Side-chain preferences of a nanobody against collagen XX

The surface covered by the nanobody is a patch of β-strands and adjoining loops on a fibronectin type-III domain of the human collagen alpha-1(XX) chain. It offers aliphatic side chains, threonines, lysines and exposed backbone. All structures and outcomes here are computed rather than measured, with each effect drawn from a comparison of predicted interfaces.

Target sequence: ASGLLRLAVLPEDRLQMKWRESEGSGLGYLVQVKPMAGDSEQEVILTTKTPKATVGGLSPSKGYTLQIFELTGSGRFLLARREFVIEDLKSS

Starting nanobody: QLQLVESGGGLVQAGGSLRLSCTASGSTSDMGWFRQGPGKEREFVAVIFDGGGSTYYVDSVKGRFTISRDNAKNTLYLQMNSLKSEDTAVYYCAAHPEDEQQFGYWGKGTRVTVSS

Folding the sequences together gives this model.
């Protein structure tokens, strides 16, 4: 399915993300994890050439919005958007 | 323990050019430029990927800004042409450490002001 995103919580509350590899010759991915409105925590940003990433340093009880973009010569394209709380992911 | 030091910021009139530099104290992988304008959140500007040196730019700067790096000098550059007042911001250099995917090291920033 297009845009399939899998999330898992690793030891020490690290968020593991895996998604569908893009077709063709994309330049890579940009991953942004933003605290939801009203939070003062800085967003986490990373880049990767593979369809996976791990982020640490998140607060387990706070809400975040995850966005994953494919980077291409013609622009960036949203692949996945997910709101989450680490504690909720652990209980599922 | 990686340190990043930016330079090259200043006051410039719209339509002008500036070149920002960022010197790293050690090995890096992907490096990038971010910026924070007055009253705004920090935003992504450009990245240069390790391995092959491919680049990506946010749409608002594409065609005007060029990111590059000189590995012999451990220095990242941002050539900024055709500057607009909207480009006014503190510009930050950021780097992935060799063993991490996350931009975990940031410079203190260099201020760019574009006057009309």

Numbering is sequential along each chain and follows no antibody scheme. Every substitution is in the binder, and each step modifies the running best, initially the starting nanobody.

With S54F in place, the binder is predicted to underperform the running best. This CDR2 serine hydrogen-bonds to target K49, whereas the variant cannot be placed reliably on the target. Phenylalanine is bulkier and lacks a hydroxyl, so it probably makes a poor partner for the lysine's amino group.

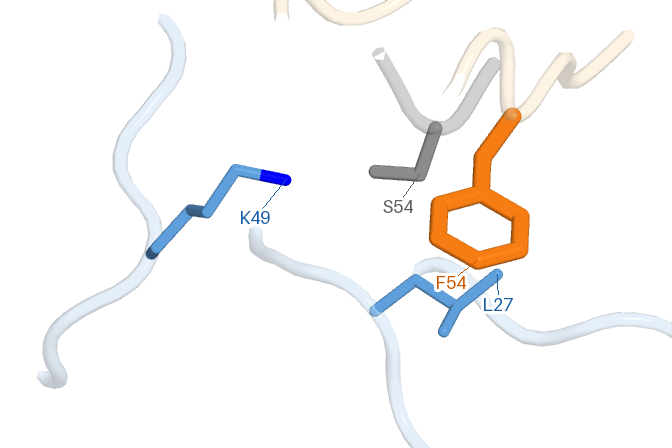
S54F near target L27 and K49, with the old side chain gray, the new one orange and target residues blue. Here and below, any dashes link polar atoms that lie close in one sampled model; only those that persist from model to model count as bonds in the text.

One would expect the S54Y/Y56F variant to bind more weakly than the running best. Besides replacing the serine, it alters binder Y56, which rests against target L71, G75 and R76 and hydrogen-bonds to the R76 backbone. No dependable binding geometry emerges, and either added bulk at 54 or the missing hydroxyl at 56 could be responsible.

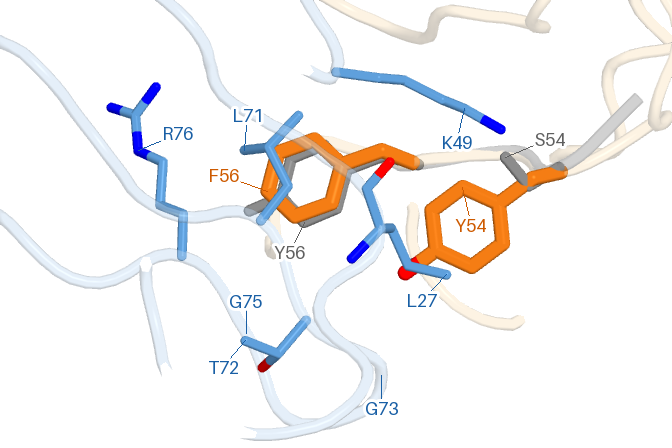
S54Y/Y56F laid onto the earlier design's pose, near target K49, L71, G75 and R76.

Once S54N/Q101R is introduced, the nanobody becomes a weaker binder in the model. Binder Q101, in CDR3, hydrogen-bonds to target T48 and the backbone of K52 and T54, and lies against A53. The new contacts are uncertain. Arginine cannot accept hydrogen bonds as glutamine's amide does, although S54N may also contribute.

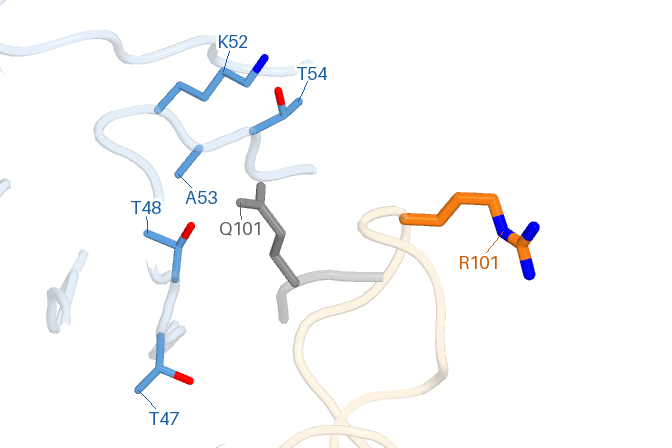
Q101R laid onto the earlier design's pose, near target T48, K52, A53 and T54.

For D99G, predicted affinity shows a large improvement over the running best. Neither aspartate nor glycine at this CDR3 position keeps a contact with the target, so direct contacts do not explain the gain. Glycine may permit a more favorable turn, or removing a charge may ease repulsion between binder residues in this acidic loop. D99G is carried forward.

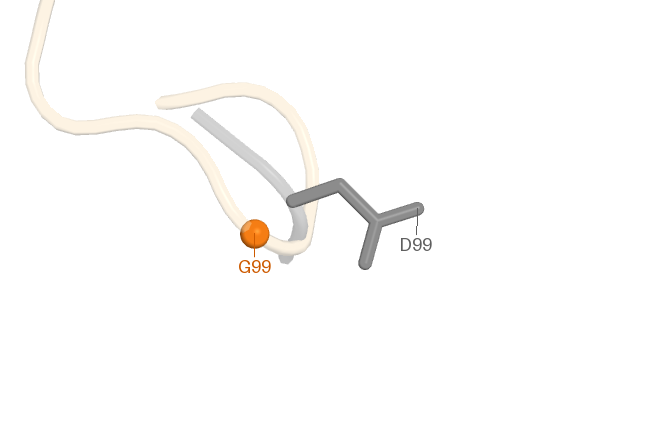
D99G, with no target residue close enough to be drawn.

With Y56K in place, the modelled binder falls far short of the running best. The tyrosine ring, just beyond CDR2, provides a broad face for target L71, G75 and R76, and the lysine variant has no well-defined placement. A flexible chain probably covers this patch poorly, and it would bring positive charge near R76.

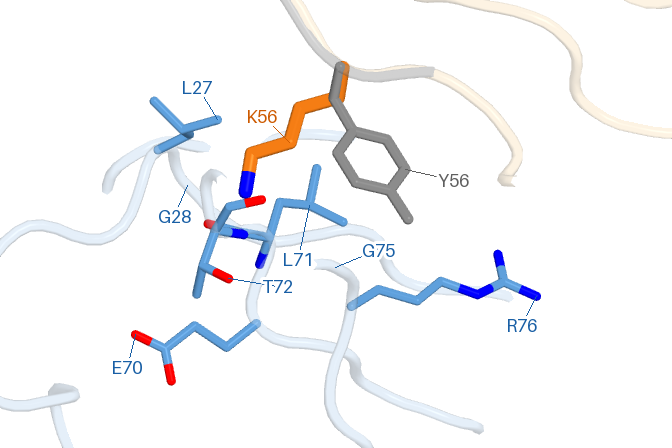
Y56K laid onto the earlier design's pose, near target L71, G75 and R76.

The Q102E variant would be expected to bind about as tightly as the running best. In CDR3, glutamine touches target V44 and L46, while glutamate retains only V44; meanwhile binder F49 gains contact with target L27 and G28. The similar shapes of the two side chains may explain the tolerance. The substitution is not kept.

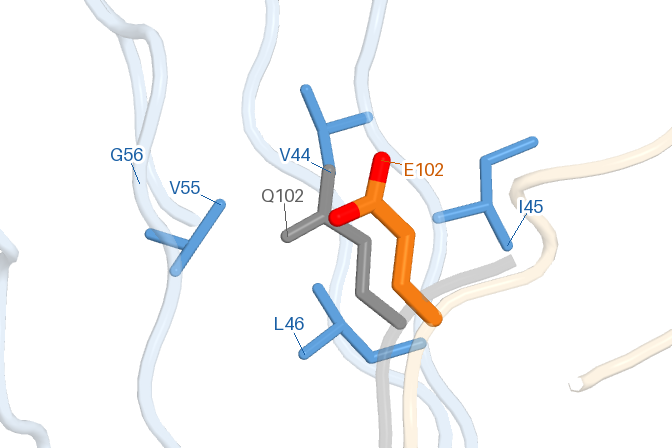
Q102E near target V44, I45 and L46.

Once H96L is introduced, predicted binding becomes far weaker. Near the start of CDR3, the histidine both presses against target T47 and hydrogen-bonds to it. Leucine's contacts cannot be assigned, but its side chain offers nothing to a threonine hydroxyl, which suggests that nonpolar contact alone is insufficient here.

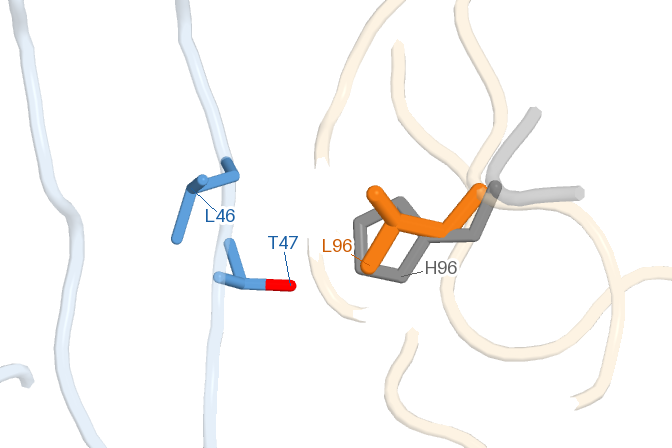
H96L near target L46 and T47.

For Q101G/F103A, computed affinity declines steeply from the running best. In that design, binder Q101 pairs backbone to backbone with target T47 alongside its other contacts, while binder F103 pairs likewise with target I45 and lays its ring against I45 and T47. The variant's position is unresolved. Stripping both side chains may leave this strand-like pairing unsupported.

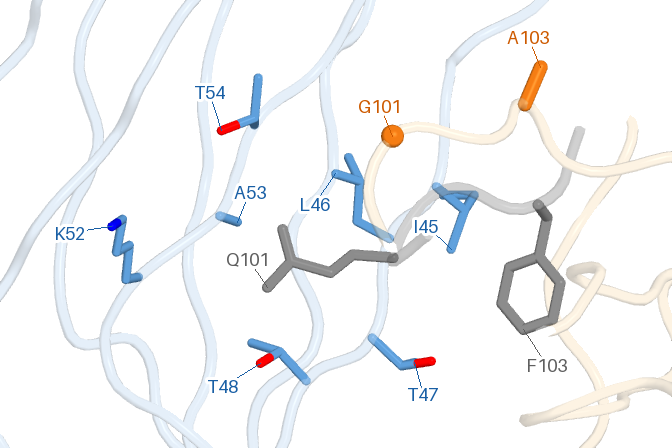
Q101G/F103A laid onto the earlier design's pose, near target I45, T47, T48 and A53.

With D30L in place, the binder is predicted to underperform the running best by a wide margin. The CDR1 aspartate hydrogen-bonds to target T47, and the variant yields no trustworthy complex. Leucine has a similar branched shape but no polar side-chain atoms, pointing to the lost bond as a likely cause.

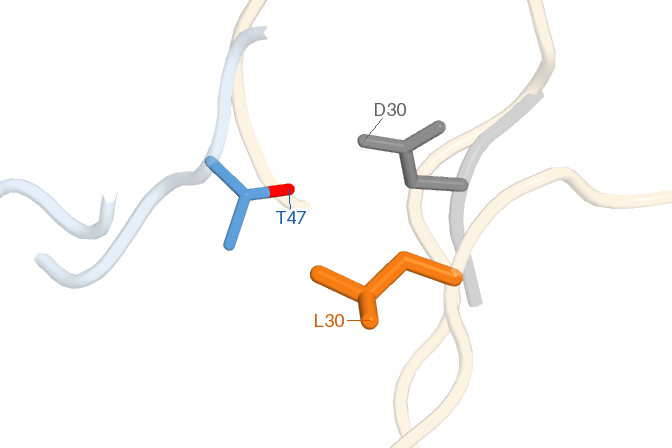
D30L near target T47.

One would expect D30S/F49L to bind far more weakly than the running best. Binder F49, in CDR2, sits against target T47, K49 and L71, so both substituted positions border T47. Neither new residue can be located with confidence. Serine may be too short to replace aspartate, and leucine may cover less than the ring, but these effects are not separated.

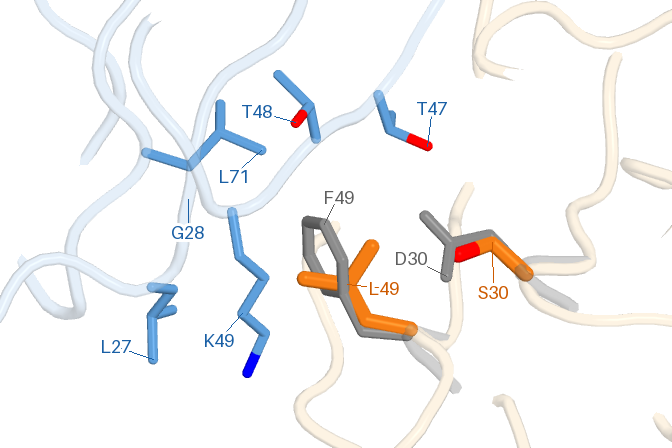
D30S/F49L laid onto the earlier design's pose, near target T47, K49 and L71.

Once D30Y/Q102Y is introduced, the nanobody becomes a much weaker binder in the prediction. Large rings replace the aspartate bonded to target T47 and the glutamine lying on target V44 and L46, leaving the arrangement uncertain. The result fits a preference for aspartate at 30, though crowding at 102 is also possible.

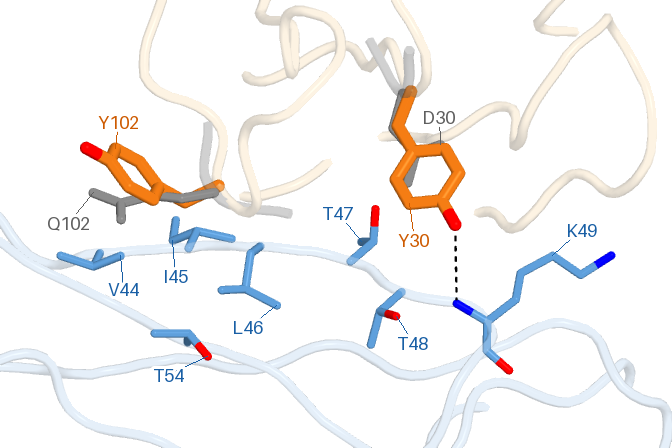
D30Y/Q102Y near target V44, L46 and T47.

For S54K/Y56L, predicted affinity drops far below the running best. The serine bonded to target K49 and the ring covering target L71, G75 and R76 are both removed, with no reliable contacts in their place. The new lysine may repel K49, and leucine lacks tyrosine's flat face and hydroxyl.

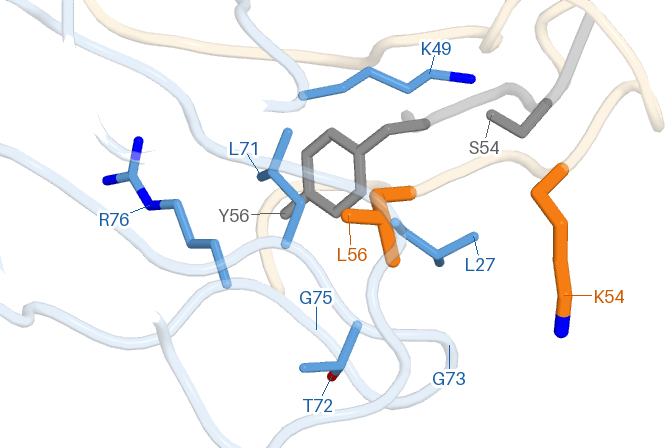
S54K/Y56L near target K49, L71, G75 and R76.

With Y56R in place, the modelled binder trails the running best by a long way. Arginine has a planar end that can form hydrogen bonds, yet no convincing counterpart emerges to tyrosine's contacts with target L71, G75 and R76. As with lysine, a cation seems ill suited to a partly nonpolar patch that already carries an arginine.

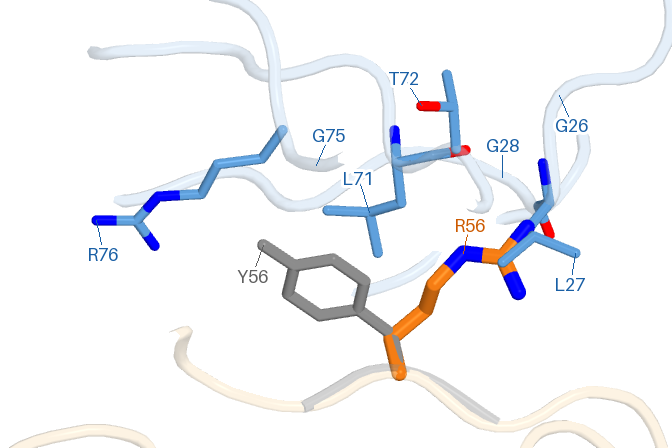
Y56R laid onto the earlier design's pose, near target L27, L71 and R76.

The Q101G variant would be expected to bind far more weakly than the running best. This substitution is thus damaging even with binder F103 intact, and the binding mode is again unclear. Glycine could in principle keep the backbone bond to target T47, but it has no side chain to reach toward T48, K52, A53 and T54.

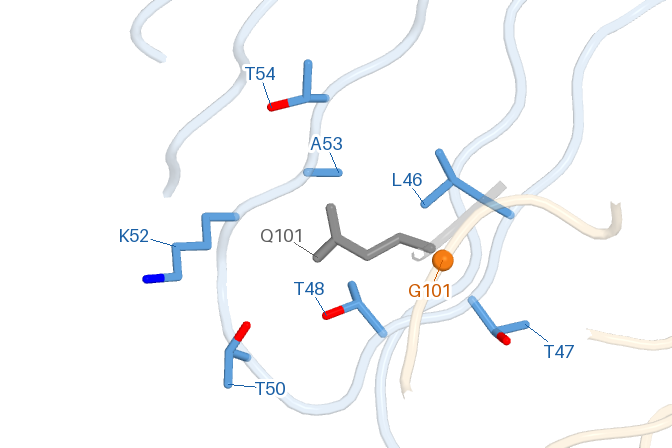
Q101G near target T47, T48, K52, A53 and T54.

Once Y56M/Q101S is introduced, computed binding becomes much weaker. Methionine replaces the ring beside target L71 and R76, serine replaces the amide beside target T48, K52 and T54, and neither has dependable contacts. Keeping one position hydrophobic and the other polar is apparently not enough, perhaps because shape and reach also matter.

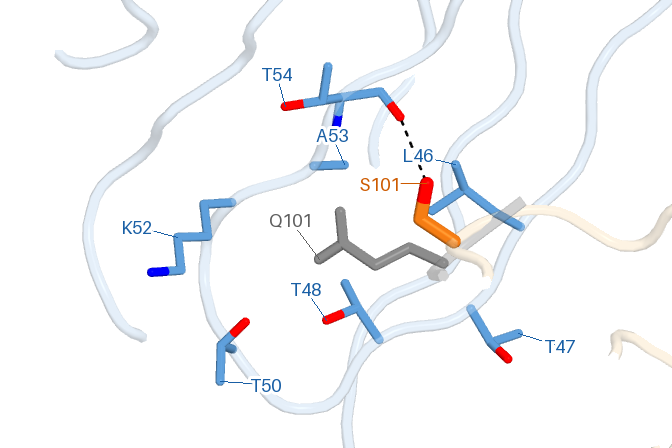
Q101S near target T48, K52, A53 and T54.

For Q101F, predicted affinity shows a large decline from the running best. The variant has no settled placement, and a phenyl ring cannot reproduce glutamine's hydrogen bonding around target T48, K52 and T54. Together with Q101G, this suggests that the site requires suitably placed polar groups more than bulk.

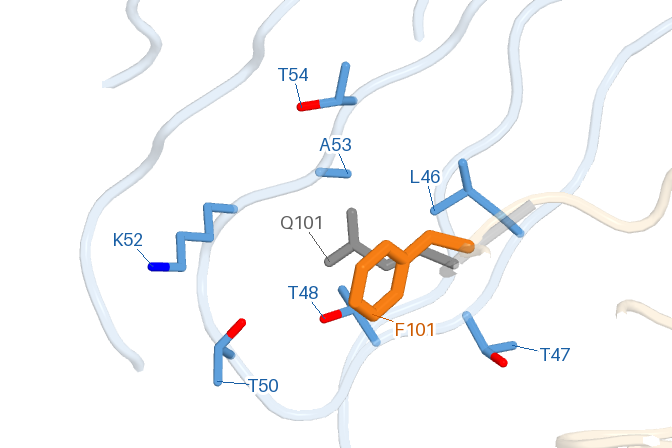
Q101F near target T47, T48, K52 and T54.

With P97G/E98V in place, the binder is predicted to outbind the running best. Neither CDR3 position holds a lasting target contact before or after, although binder F49 gains target L27 and loses L71. That exchange does not clearly explain the result; a freer backbone or reduced negative charge might. Both substitutions are carried forward with D99G.

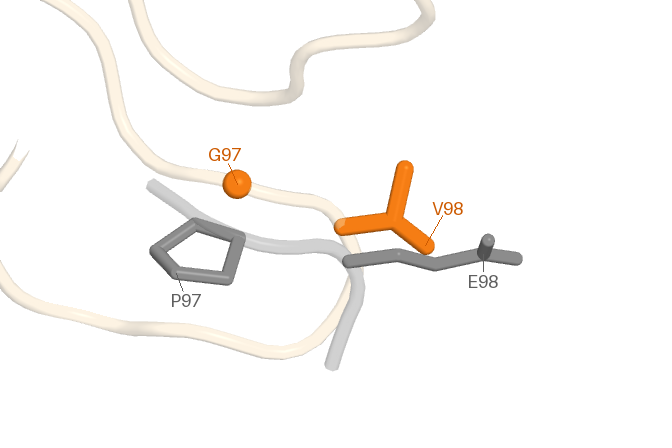
P97G/E98V, with no target residue close enough to be drawn.

One would expect the S29G variant to bind more tightly than the running best. Neither residue at this CDR1 position consistently touches the target, so the contacts offer no explanation. Glycine may help the neighboring binder D30 settle against target T47. S29G joins the running best.

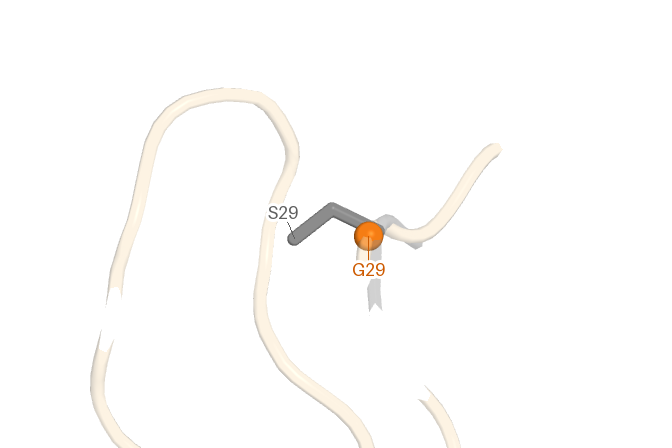
S29G, with no target residue close enough to be drawn.

Once D50S/G104S is introduced, predicted binding becomes neither appreciably tighter nor weaker. These positions follow binder F49 and F103, but neither the old nor the new residues engage the target persistently, which may be why the pair is tolerated. It is not retained.

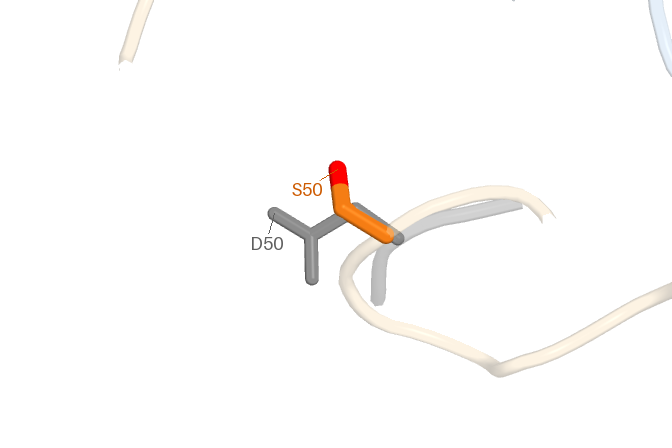
D50S, with no target residue close enough to be drawn.

The highest-ranked design of the series is S29G/P97G/E98V/D99G. It has a confidently modelled interface and is predicted to bind far better than the starting nanobody.

Final nanobody: QLQLVESGGGLVQAGGSLRLSCTASGSTGDMGWFRQGPGKEREFVAVIFDGGGSTYYVDSVKGRFTISRDNAKNTLYLQMNSLKSEDTAVYYCAAHGVGEQQFGYWGKGTRVTVSS

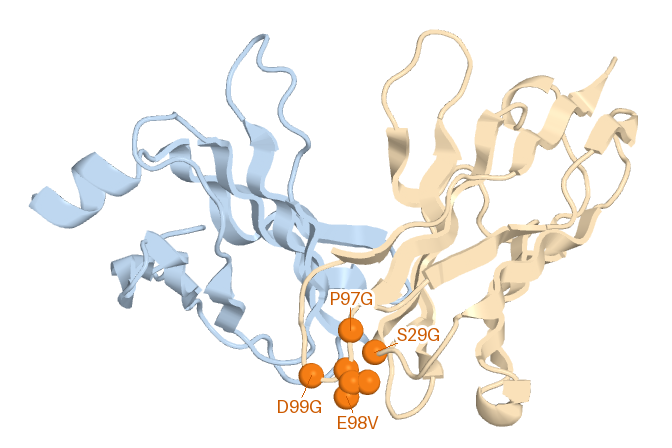
The whole final complex, with the target pale blue, the binder pale orange and the side chains that differ from the start as orange spheres.

The predictions favor a binder organized around the target strand from V44 to T48. Binder Q101 and F103 pair with its backbone, with glutamine also bonding to target T48, K52 and T54, and phenylalanine covering I45 and T47. Aspartate at binder position 30 and histidine at 96 supply hydrogen bonds to target T47. On the neighboring surface, the favored binder residues are an aromatic F49, a small polar S54 facing target K49, and Y56 against target L27, L71, G75 and R76. Support for F49 and F103 is less direct, since each is changed only in combination. Binder F34 on target I45 and the salt bridge from binder E41 to target K34 persist but are untested, while binder position 102 tolerates glutamate.

The predictions disfavor positive charge at binder position 56, a bulky ring at 54, nonpolar replacements at 30, 96 or 101, and removal of the side chain at 101. They favor keeping the contacting residues and placing glycine beside them, at 29 and 99, and at 97 together with valine at 98, possibly because more pliable, less acidic loops present those contacts better.